Engineer: The target is the ribonuclease P protein component from Actinomycetota, possibly one domain of it.

Target sequence: MLPAQYRMTRSTEFGATVSRGTRAAQPDLVLYTLRSDETGEPGPRVGLIVSKAVGNAVVRHRVSRRLRHAARGILERLDSRDRVVIRALPRSRDAGTQRFEQELHTALDRIHARTITARNGAPS

Starting binder, 66 residues: EEKIEKEEFEIELDDDERGKMYLFFDEDDEFLGFIIIIKRKDGGIYSIKIYTKDNNLKEELLKLIQ

Co-folded model of the target and the binder:
């Protein structure tokens, strides 16, 4: 279960994260991350997108619950500036929490590798 | 068979706001834009926010949520 202080509830944060964030796709989900220097609500904040493509209301609720649990596993890798959106893909209806958590860690690894490369592009 | 994938979901909002967010992606999962509709408790529209990567898409995306 994801504690309430880490839940993304503002629509503008959802929009900013998916539009400006760094994307990493996995078989069952797509992860979007945005690191902002502007102060807003304390983070990190994690939001979920579970659309009708995933399934009916019962299936979507189950997937959302599993994703919230898995998101707890990546909180220690985030700080107050981080905004994260997890977009469930149709295959997610058949994925368990452990698989989601593994995919989240892998996606973060890919995003962090890209971020480090972009930040270190200038010679020092 | 080029399609804009529409993903609709309800957003939990602070301060008793009820809203829907529509996210749009192309066939390659590239983000195209979003539309957020915030409604009052009595059902009327309080706010509409729209963002698109390409301004030419705004009218097309608005048609998809009608």
């Amino acid at each position: 279960m994801l504690p309430a202080q880490y839940r993304m509830t503002r629509s503008t944060e959802f929009g900013a994260t998916v539009s400006r964030g760094t994307r990493a796709a996995q078989p069952d989900l797509v992860l979007y991350t945005l690191r902002s220097d502007e102060t807003g609500e304390p983070g990190p904040r994690v939001g979920l997108i579970v659309s009708k493509a995933v399934g009916n209301a019962v299936v979507r609720h189950r997937v959302s619950r599993r994703l919230r649990h898995a998101a707890r596993g990546i909180l220690e890798r985030l700080d107050s500036r981080d905004r994260v959106v997890i977009r469930a893909l149709p295959r997610s209806r058949d994925a368990g929490t452990q698989r989601f958590e593994q995919e989240l860690h892998t996606a973060l690894d890919r995003i962090h590798a890209r971020t480090i490369t972009a930040r270190n592009g200038a010679p020092s | 068979e080029e399609k804009i994938e529409k993903e609709e979901f309800e957003i939990e909002l602070d301060d008793d706001e009820r809203g829907k967010m529509y996210l749009f992606f192309d066939e390659d999962d590239e983000f195209l834009g979003f539309i957020i509709i915030i409604k009052r408790k009595d059902g009327g529209i309080y706010s509409i926010k729209i963002y698109t990567k390409d301004n030419n898409l705004k009218e097309e995306l608005l048609k998809l949520i009608q």

The structures here, and every verdict on whether an edit strengthens, weakens or preserves binding, come from computation, not from measurement.

Engineer: Round one makes two edits, I11M on the binder's first strand and D14E in the loop after it. What do the old residues touch, and what happens?

Analyst: The starting design has no pose reliable enough to assign contacts to I11 or D14. With both edits in, the modelled interaction gets stronger, so M11 and E14 are carried forward as the reference. M11 now rests against target S11 and F14, while E14 has no lasting contact. M11's flexible, nonpolar side chain probably suits F14, but the edits came together and the credit can't be divided.

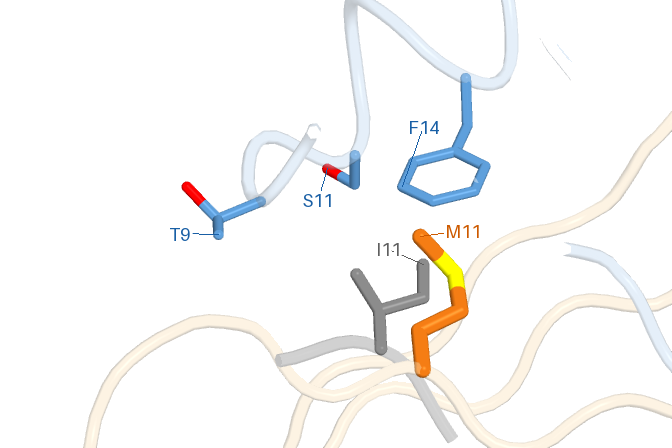
Close-up of I11M, with the old side chain in gray, the new one in orange and target residues T9, S11 and F14 in blue. In every panel, a dashed line is a polar contact in that particular model; the text goes by what most predictions agree on, which may be fewer bonds.

Engineer: Next, E12D and L13Y, neighbours in that same loop. In the reference, E12 makes slight contact with target T9, and L13 grazes T9 and S11.

Analyst: The modelled interaction gets weaker, and the reference stays put. Neither D12 nor Y13 has a dependable position against the target, so there are no new contacts to read. The pair doesn't show which edit does the harm, or why.

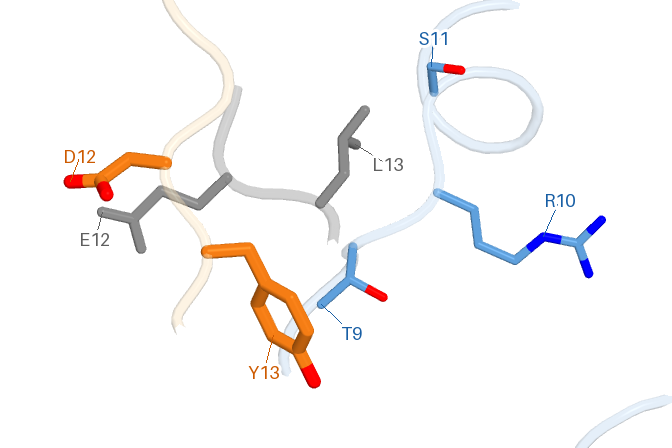
Close-up of E12D and L13Y beside target residues T9, R10 and S11.

Engineer: Now F31Y, in the loop between the binder's second and third strands. F31 lies against target V18 and S19. Does adding a hydroxyl to the ring matter?

Analyst: It does in the prediction: the modelled interaction gets weaker, and F31 stays. The variant's placement is too uncertain to give Y31 any contacts. Perhaps the added polar group sits poorly near V18, but no contact confirms that.

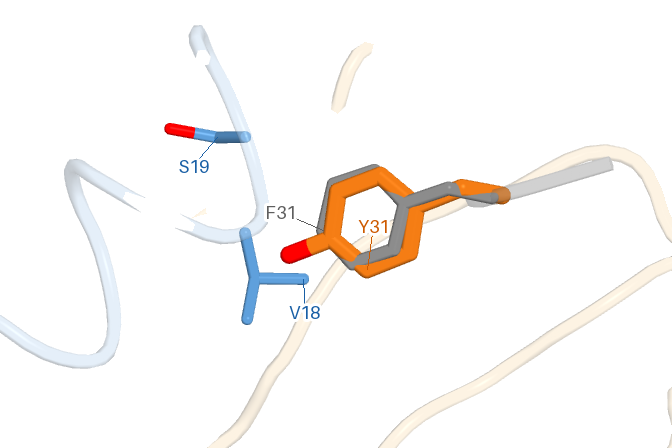
Close-up of F31Y beside target residues V18 and S19.

Engineer: Same position, different edit: F31T. The ring that covers V18 and S19 gives way to a small, polar side chain.

Analyst: Here the modelled interaction gets stronger, and T31 joins the reference. Its side chain hydrogen-bonds to the backbone of target V18 and still meets S19. A likely reason is that threonine offers a hydrogen bond without the bulk of an aromatic ring. Elsewhere, E7 gains a hydrogen bond to target S51, E12 gains one to S64, and L13 reaches F14, while F25 loses its contact with R87.

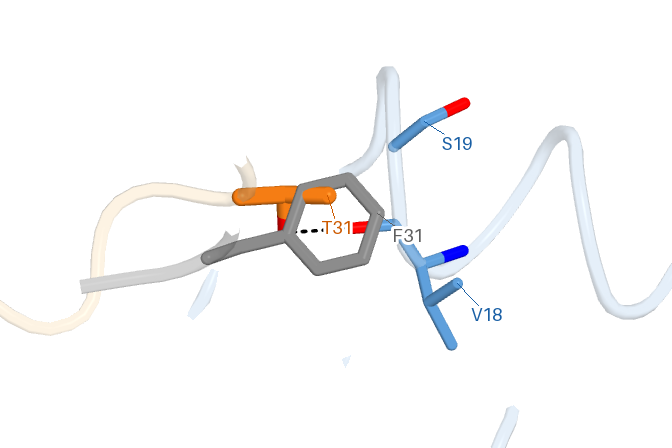
Close-up of F31T beside target residues V18 and S19.

Engineer: The next round pairs M11D, on strand 1, with D29I, in the loop before position 31. M11 sits against target F14 and I49; D29 lies along R23 and forms salt bridges with R23 and R87.

Analyst: The modelled interaction gets much weaker, so M11 and D29 remain. The variant has no trustworthy pose, and neither new residue can be given a contact. The chemistry suggests two problems: a charge placed among nonpolar neighbours, and a negative charge removed from beside two arginines. The round can't weigh one against the other.

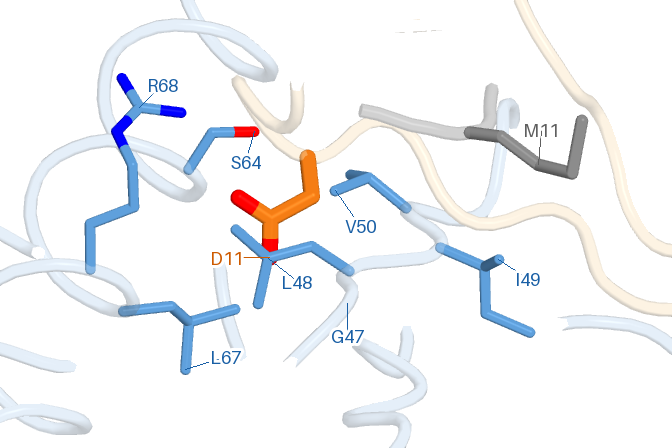
Close-up of M11D, the variant laid onto the earlier design's pose, with target residues G47, L48, I49, V50, S64, L67 and R68.

Engineer: Back to the loop for T31D. T31 hydrogen-bonds to the backbone of V18 and touches S19. Can aspartate take over?

Analyst: Not in this model: the modelled interaction gets much weaker, and T31 is kept. D31 has no reliable placement. Aspartate is close to threonine in size, so its negative charge is the likelier problem beside nonpolar V18.

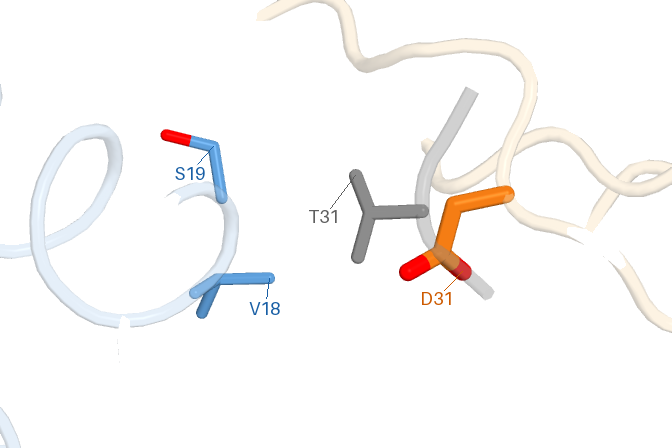
Close-up of T31D beside target residues V18 and S19.

Engineer: On strand 1, E7T. E7 contacts target S51, hydrogen-bonds to it, and forms a salt bridge with R87.

Analyst: The modelled interaction gets weaker; E7 stays. T7 still touches S51, but the hydrogen bond and salt bridge are gone. Losing the negative charge opposite R87 is the probable cost. There are gains, with L23 on I49, F25 on R87 and E30 in a salt bridge with R23. Against them, E8 loses its backbone pairing and contact with K52, and F9 loses V50.

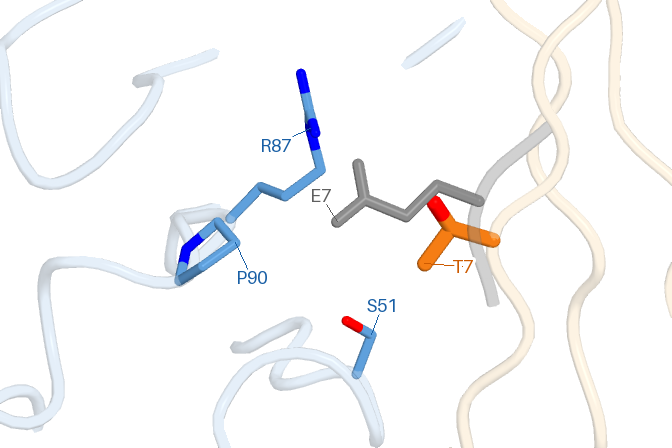
Close-up of E7T beside target residues S51, R87 and P90.

Engineer: Two residues along the strand is F9, which spans target I49, V50, S51 and R87. The edit is F9N, a large ring for a small polar amide.

Analyst: The modelled interaction gets much weaker, and F9 remains in the reference. The variant loses any dependable pose, so N9 has no contacts that could explain the drop. I'd leave the cause open.

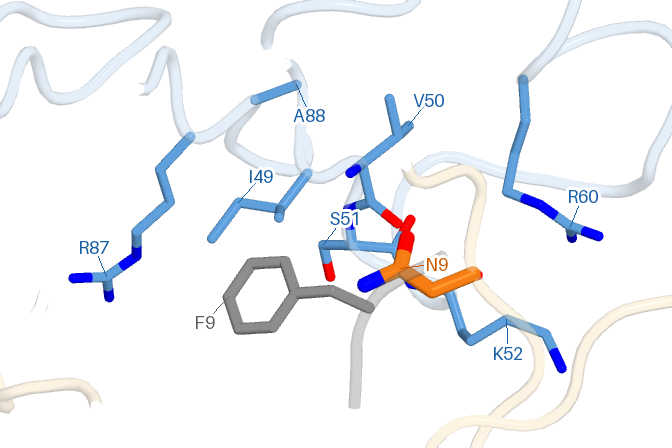
Close-up of F9N, the variant laid onto the earlier design's pose, with target residues I49, V50, S51, K52, R60, R87 and A88.

Engineer: Now E12D by itself. In the current reference, E12 pairs backbone to backbone with target L48 and lies against it, hydrogen-bonds to S64, and forms a salt bridge with R68.

Analyst: Alone, and in this reference, the edit makes the modelled interaction stronger. D12 is carried forward. It keeps L48 and the R68 salt bridge, adds one with R7, and gives up S64; E7 also loses its packing against S51. The gain plausibly comes from a negative charge now shared between two arginines.

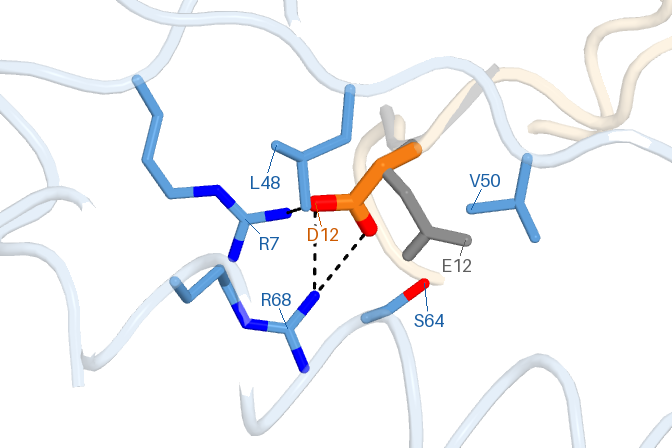
Close-up of E12D beside target residues R7, L48, V50, S64 and R68.

Engineer: The same shortening on strand 1, then: E10D. E10 pairs through its backbone with target V50 and forms a salt bridge with R60.

Analyst: This time the modelled interaction gets weaker, and E10 stays. Oddly, D10 keeps both of those contacts and adds a salt bridge with K52, while E7 regains S51. The contacts don't explain the result.

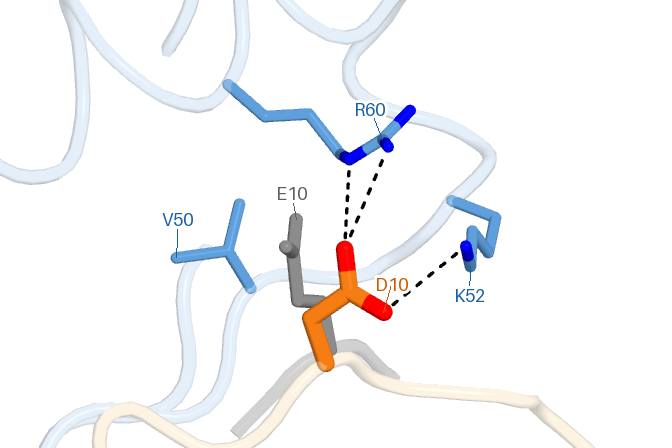
Close-up of E10D beside target residues V50, K52 and R60.

Engineer: Next come T31N in the loop and F34G on strand 3. T31 hydrogen-bonds to the backbone of V18 and touches V18 and S19; F34 covers target G15 and S19.

Analyst: The modelled interaction gets weaker, so T31 and F34 are retained. N31 keeps only V18, and G34 contacts nothing lasting. Glycine has no side chain to replace the lost ring, which may be part of the cost, though the two effects aren't separated. Y51 picks up G15, and K53 contacts S19 and hydrogen-bonds to its backbone, but M21 loses V18 and I49.

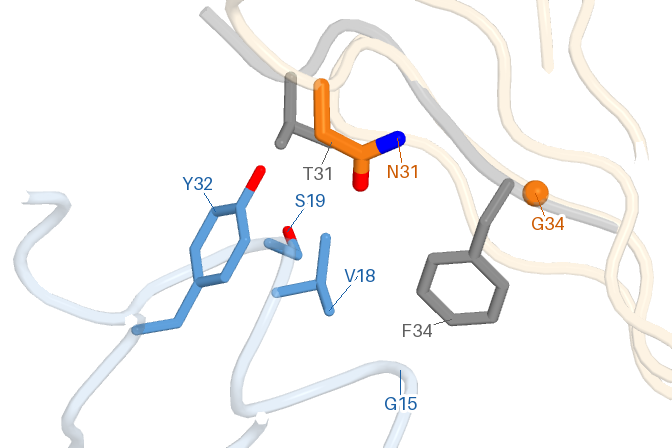
Close-up of T31N and F34G beside target residues G15, V18, S19 and Y32.

Engineer: Two strand 1 acids change together: E7Q and E8R. E7 hydrogen-bonds to S51 and forms a salt bridge with R87. E8 pairs backbone to backbone with target K52 and packs against it.

Analyst: The modelled interaction gets much weaker, and both glutamates stay. The binder shifts on the target: Q7 only grazes R87, and R8 has no lasting contact. F9 loses V50, and E10 loses both its V50 pairing and its R60 salt bridge. New contacts from F25 to Y32, D28's backbone to R23, and D29 to target V30 don't make up for it. Removing negative charge near R87 and K52 is a likely cause, with the two edits' shares unknown.

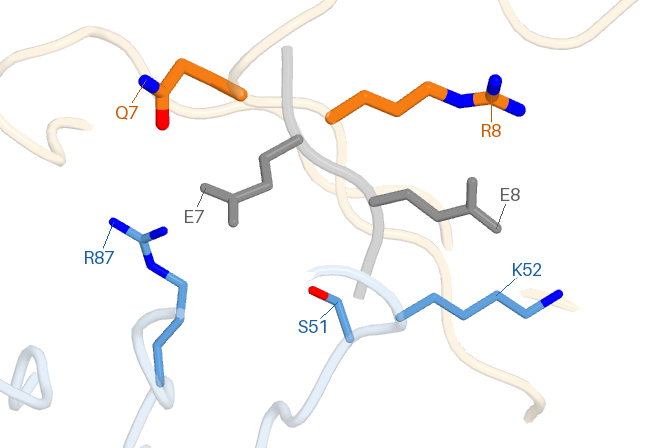
Close-up of E7Q and E8R beside target residues S51, K52 and R87.

Engineer: M21E on strand 2 comes with T31I. M21 sits among target F14, V18 and I49; T31 has its V18 backbone hydrogen bond and contacts V18 and S19.

Analyst: The modelled interaction gets much weaker; M21 and T31 stay. E21 finds no lasting contact, while I31 meets V18 and Y32. A charge among nonpolar residues is the likelier fault, but T31I could contribute. E7 loses its R87 salt bridge, M11 loses S11, and D12 loses its packing on L48, despite new contacts from L13 to S11 and from E14 to T9.

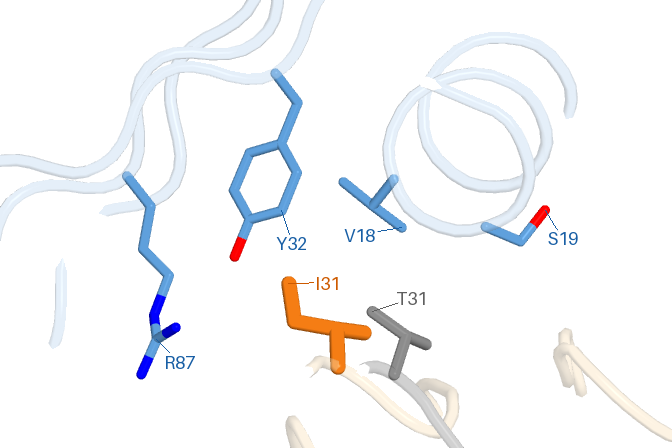
Close-up of T31I beside target residues V18, S19, Y32 and R87.

Engineer: F9N again, this time in a reference that carries D12. F9 still spans I49, V50, S51 and R87.

Analyst: In this setting the modelled interaction gets stronger, and N9 enters the reference. It holds I49, V50 and S51, and its side chain hydrogen-bonds to the backbone of S51. Phenylalanine's side chain can't do that, which may explain the gain. E7 packs against S51 but loses its hydrogen bond there, M21 loses F14, and D29 loses its packing on R23. Only E12D separates this reference from the one where F9N failed, and the contacts don't show why that matters.

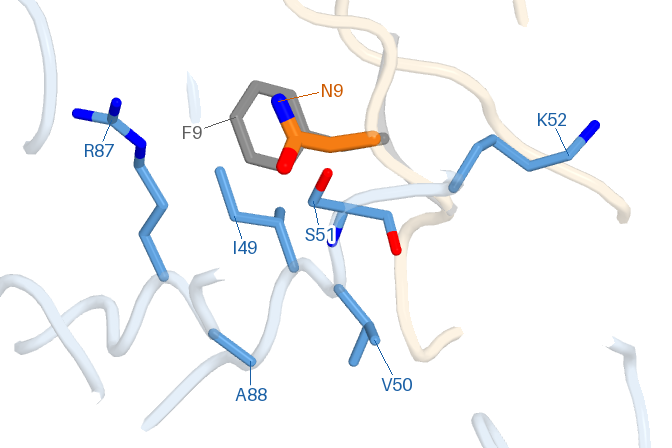
Close-up of F9N beside target residues I49, V50, S51, K52, R87 and A88.

Engineer: What about D12S? D12 forms salt bridges with target R7 and R68, and pairs with L48 through its backbone while lying against it.

Analyst: The modelled interaction gets much weaker, and D12 stays. S12 has no credible placement. Serine is small and polar but uncharged, so the likely loss is the attraction to the two arginines.

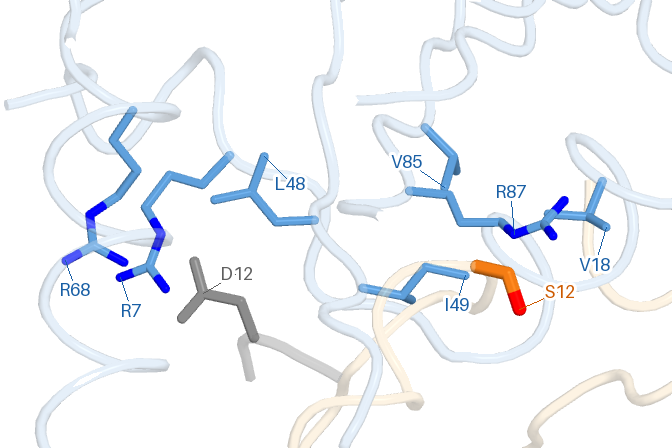
Close-up of D12S, the variant laid onto the earlier design's pose, with target residues R7, V18, L48, I49, R68, V85 and R87.

Engineer: The next pair is T31L in the loop and K49E on strand 4. In the present reference T31 only brushes target R23, and K49 rests on T12.

Analyst: The modelled interaction gets stronger, and L31 and E49 both go into the reference. L31 covers V18 and S19, and E49 keeps the T12 contact. M21 regains F14, and I36 reaches S11. Leucine's nonpolar side chain plausibly suits V18, but the credit belongs to the pair.

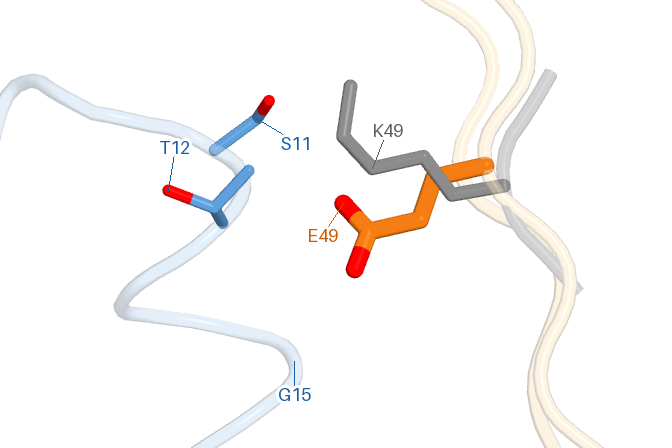
Close-up of K49E beside target residues S11, T12 and G15.

Engineer: On strand 2, F25I. F25 lies against target R87.

Analyst: The modelled interaction gets weaker, and F25 is kept. I25 scarcely reaches R87, probably because it is smaller and lacks the flat ring. D29 gains contact with R23 and a salt bridge with R87, but loses its backbone hydrogen bond to R23; I36 loses S11.

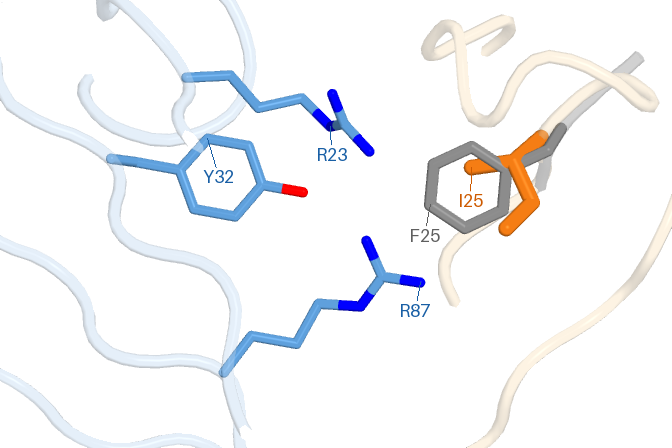
Close-up of F25I beside target residues R23, Y32 and R87.

Engineer: And I38V on strand 3 with D54K in a loop? I38 touches target S11; D54 has no lasting contact.

Analyst: The modelled interaction holds about level, so the reference is unchanged. V38 meets S11 only lightly, and K54 is as free of the target as D54 was. Valine is just slightly smaller than isoleucine, in keeping with so little change.

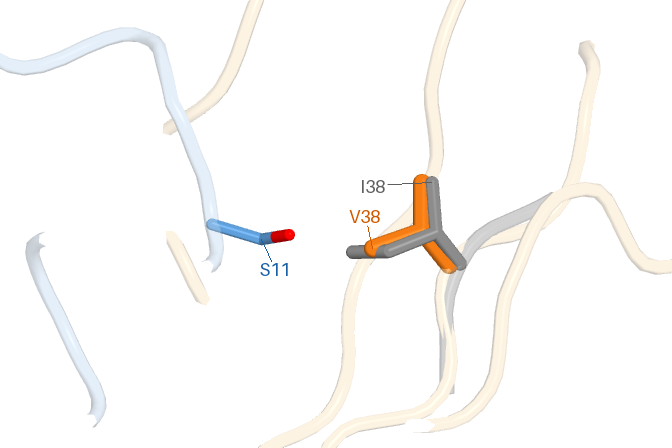
Close-up of I38V beside target residue S11.

Engineer: Which design leads at the end, and how far has it come?

Analyst: The leader is the reference carrying F9N, I11M, E12D, D14E, F31L and K49E. Its modelled interaction is far stronger than the starting design's, and its predicted interface is now a confident one.

Final binder: EEKIEKEENEMDLEDDERGKMYLFFDEDDELLGFIIIIKRKDGGIYSIEIYTKDNNLKEELLKLIQ

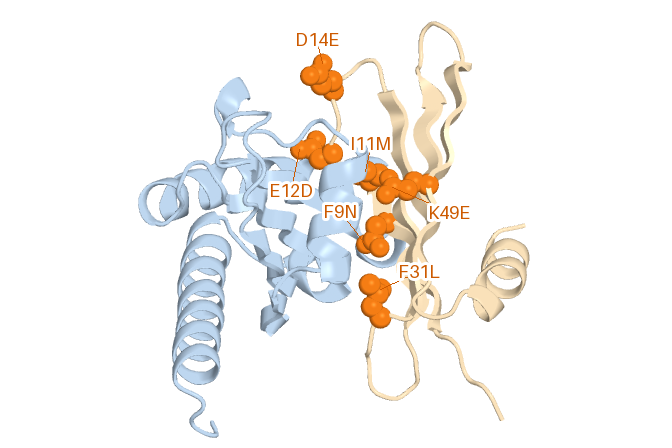
The whole final complex, with the target in pale blue, the binder in pale orange and the side chains that differ from the start as orange spheres.

Engineer: So what does this target want from a binder?

Analyst: The predictions favor negative charge facing its basic residues. E7 serves R87, E8 serves K52, E10 serves R60, D12 serves R7 and R68, and D29 and E30 serve R23. Length matters too: aspartate beats glutamate at 12 in a single-edit test, yet glutamate beats aspartate at 10. Removing the charge at 7 or 12 weakens the modelled interaction.

They also favor nonpolar side chains around F14, V18 and I49. M11 and M21 fill that role, and introducing an acid at either goes badly, though each time alongside another edit. At 31, near V18 and S19, threonine beats phenylalanine, and aspartate fails badly. Leucine is in the final design, but its gain is shared with K49E.

Aromatic F25 suits R87 better than isoleucine does. F34 covers G15 and S19, and the one round that removes it, together with T31N, is weaker. At 38, isoleucine and valine look nearly interchangeable.

N9 carries a caution: its hydrogen bond to the S51 backbone accompanies a gain only once D12 is present. An edit that fails in one reference can merit another try after its surroundings change.

What to avoid, then, is acid in the nonpolar patch, lost charge opposite the arginines, and crediting one edit with what a pair achieved.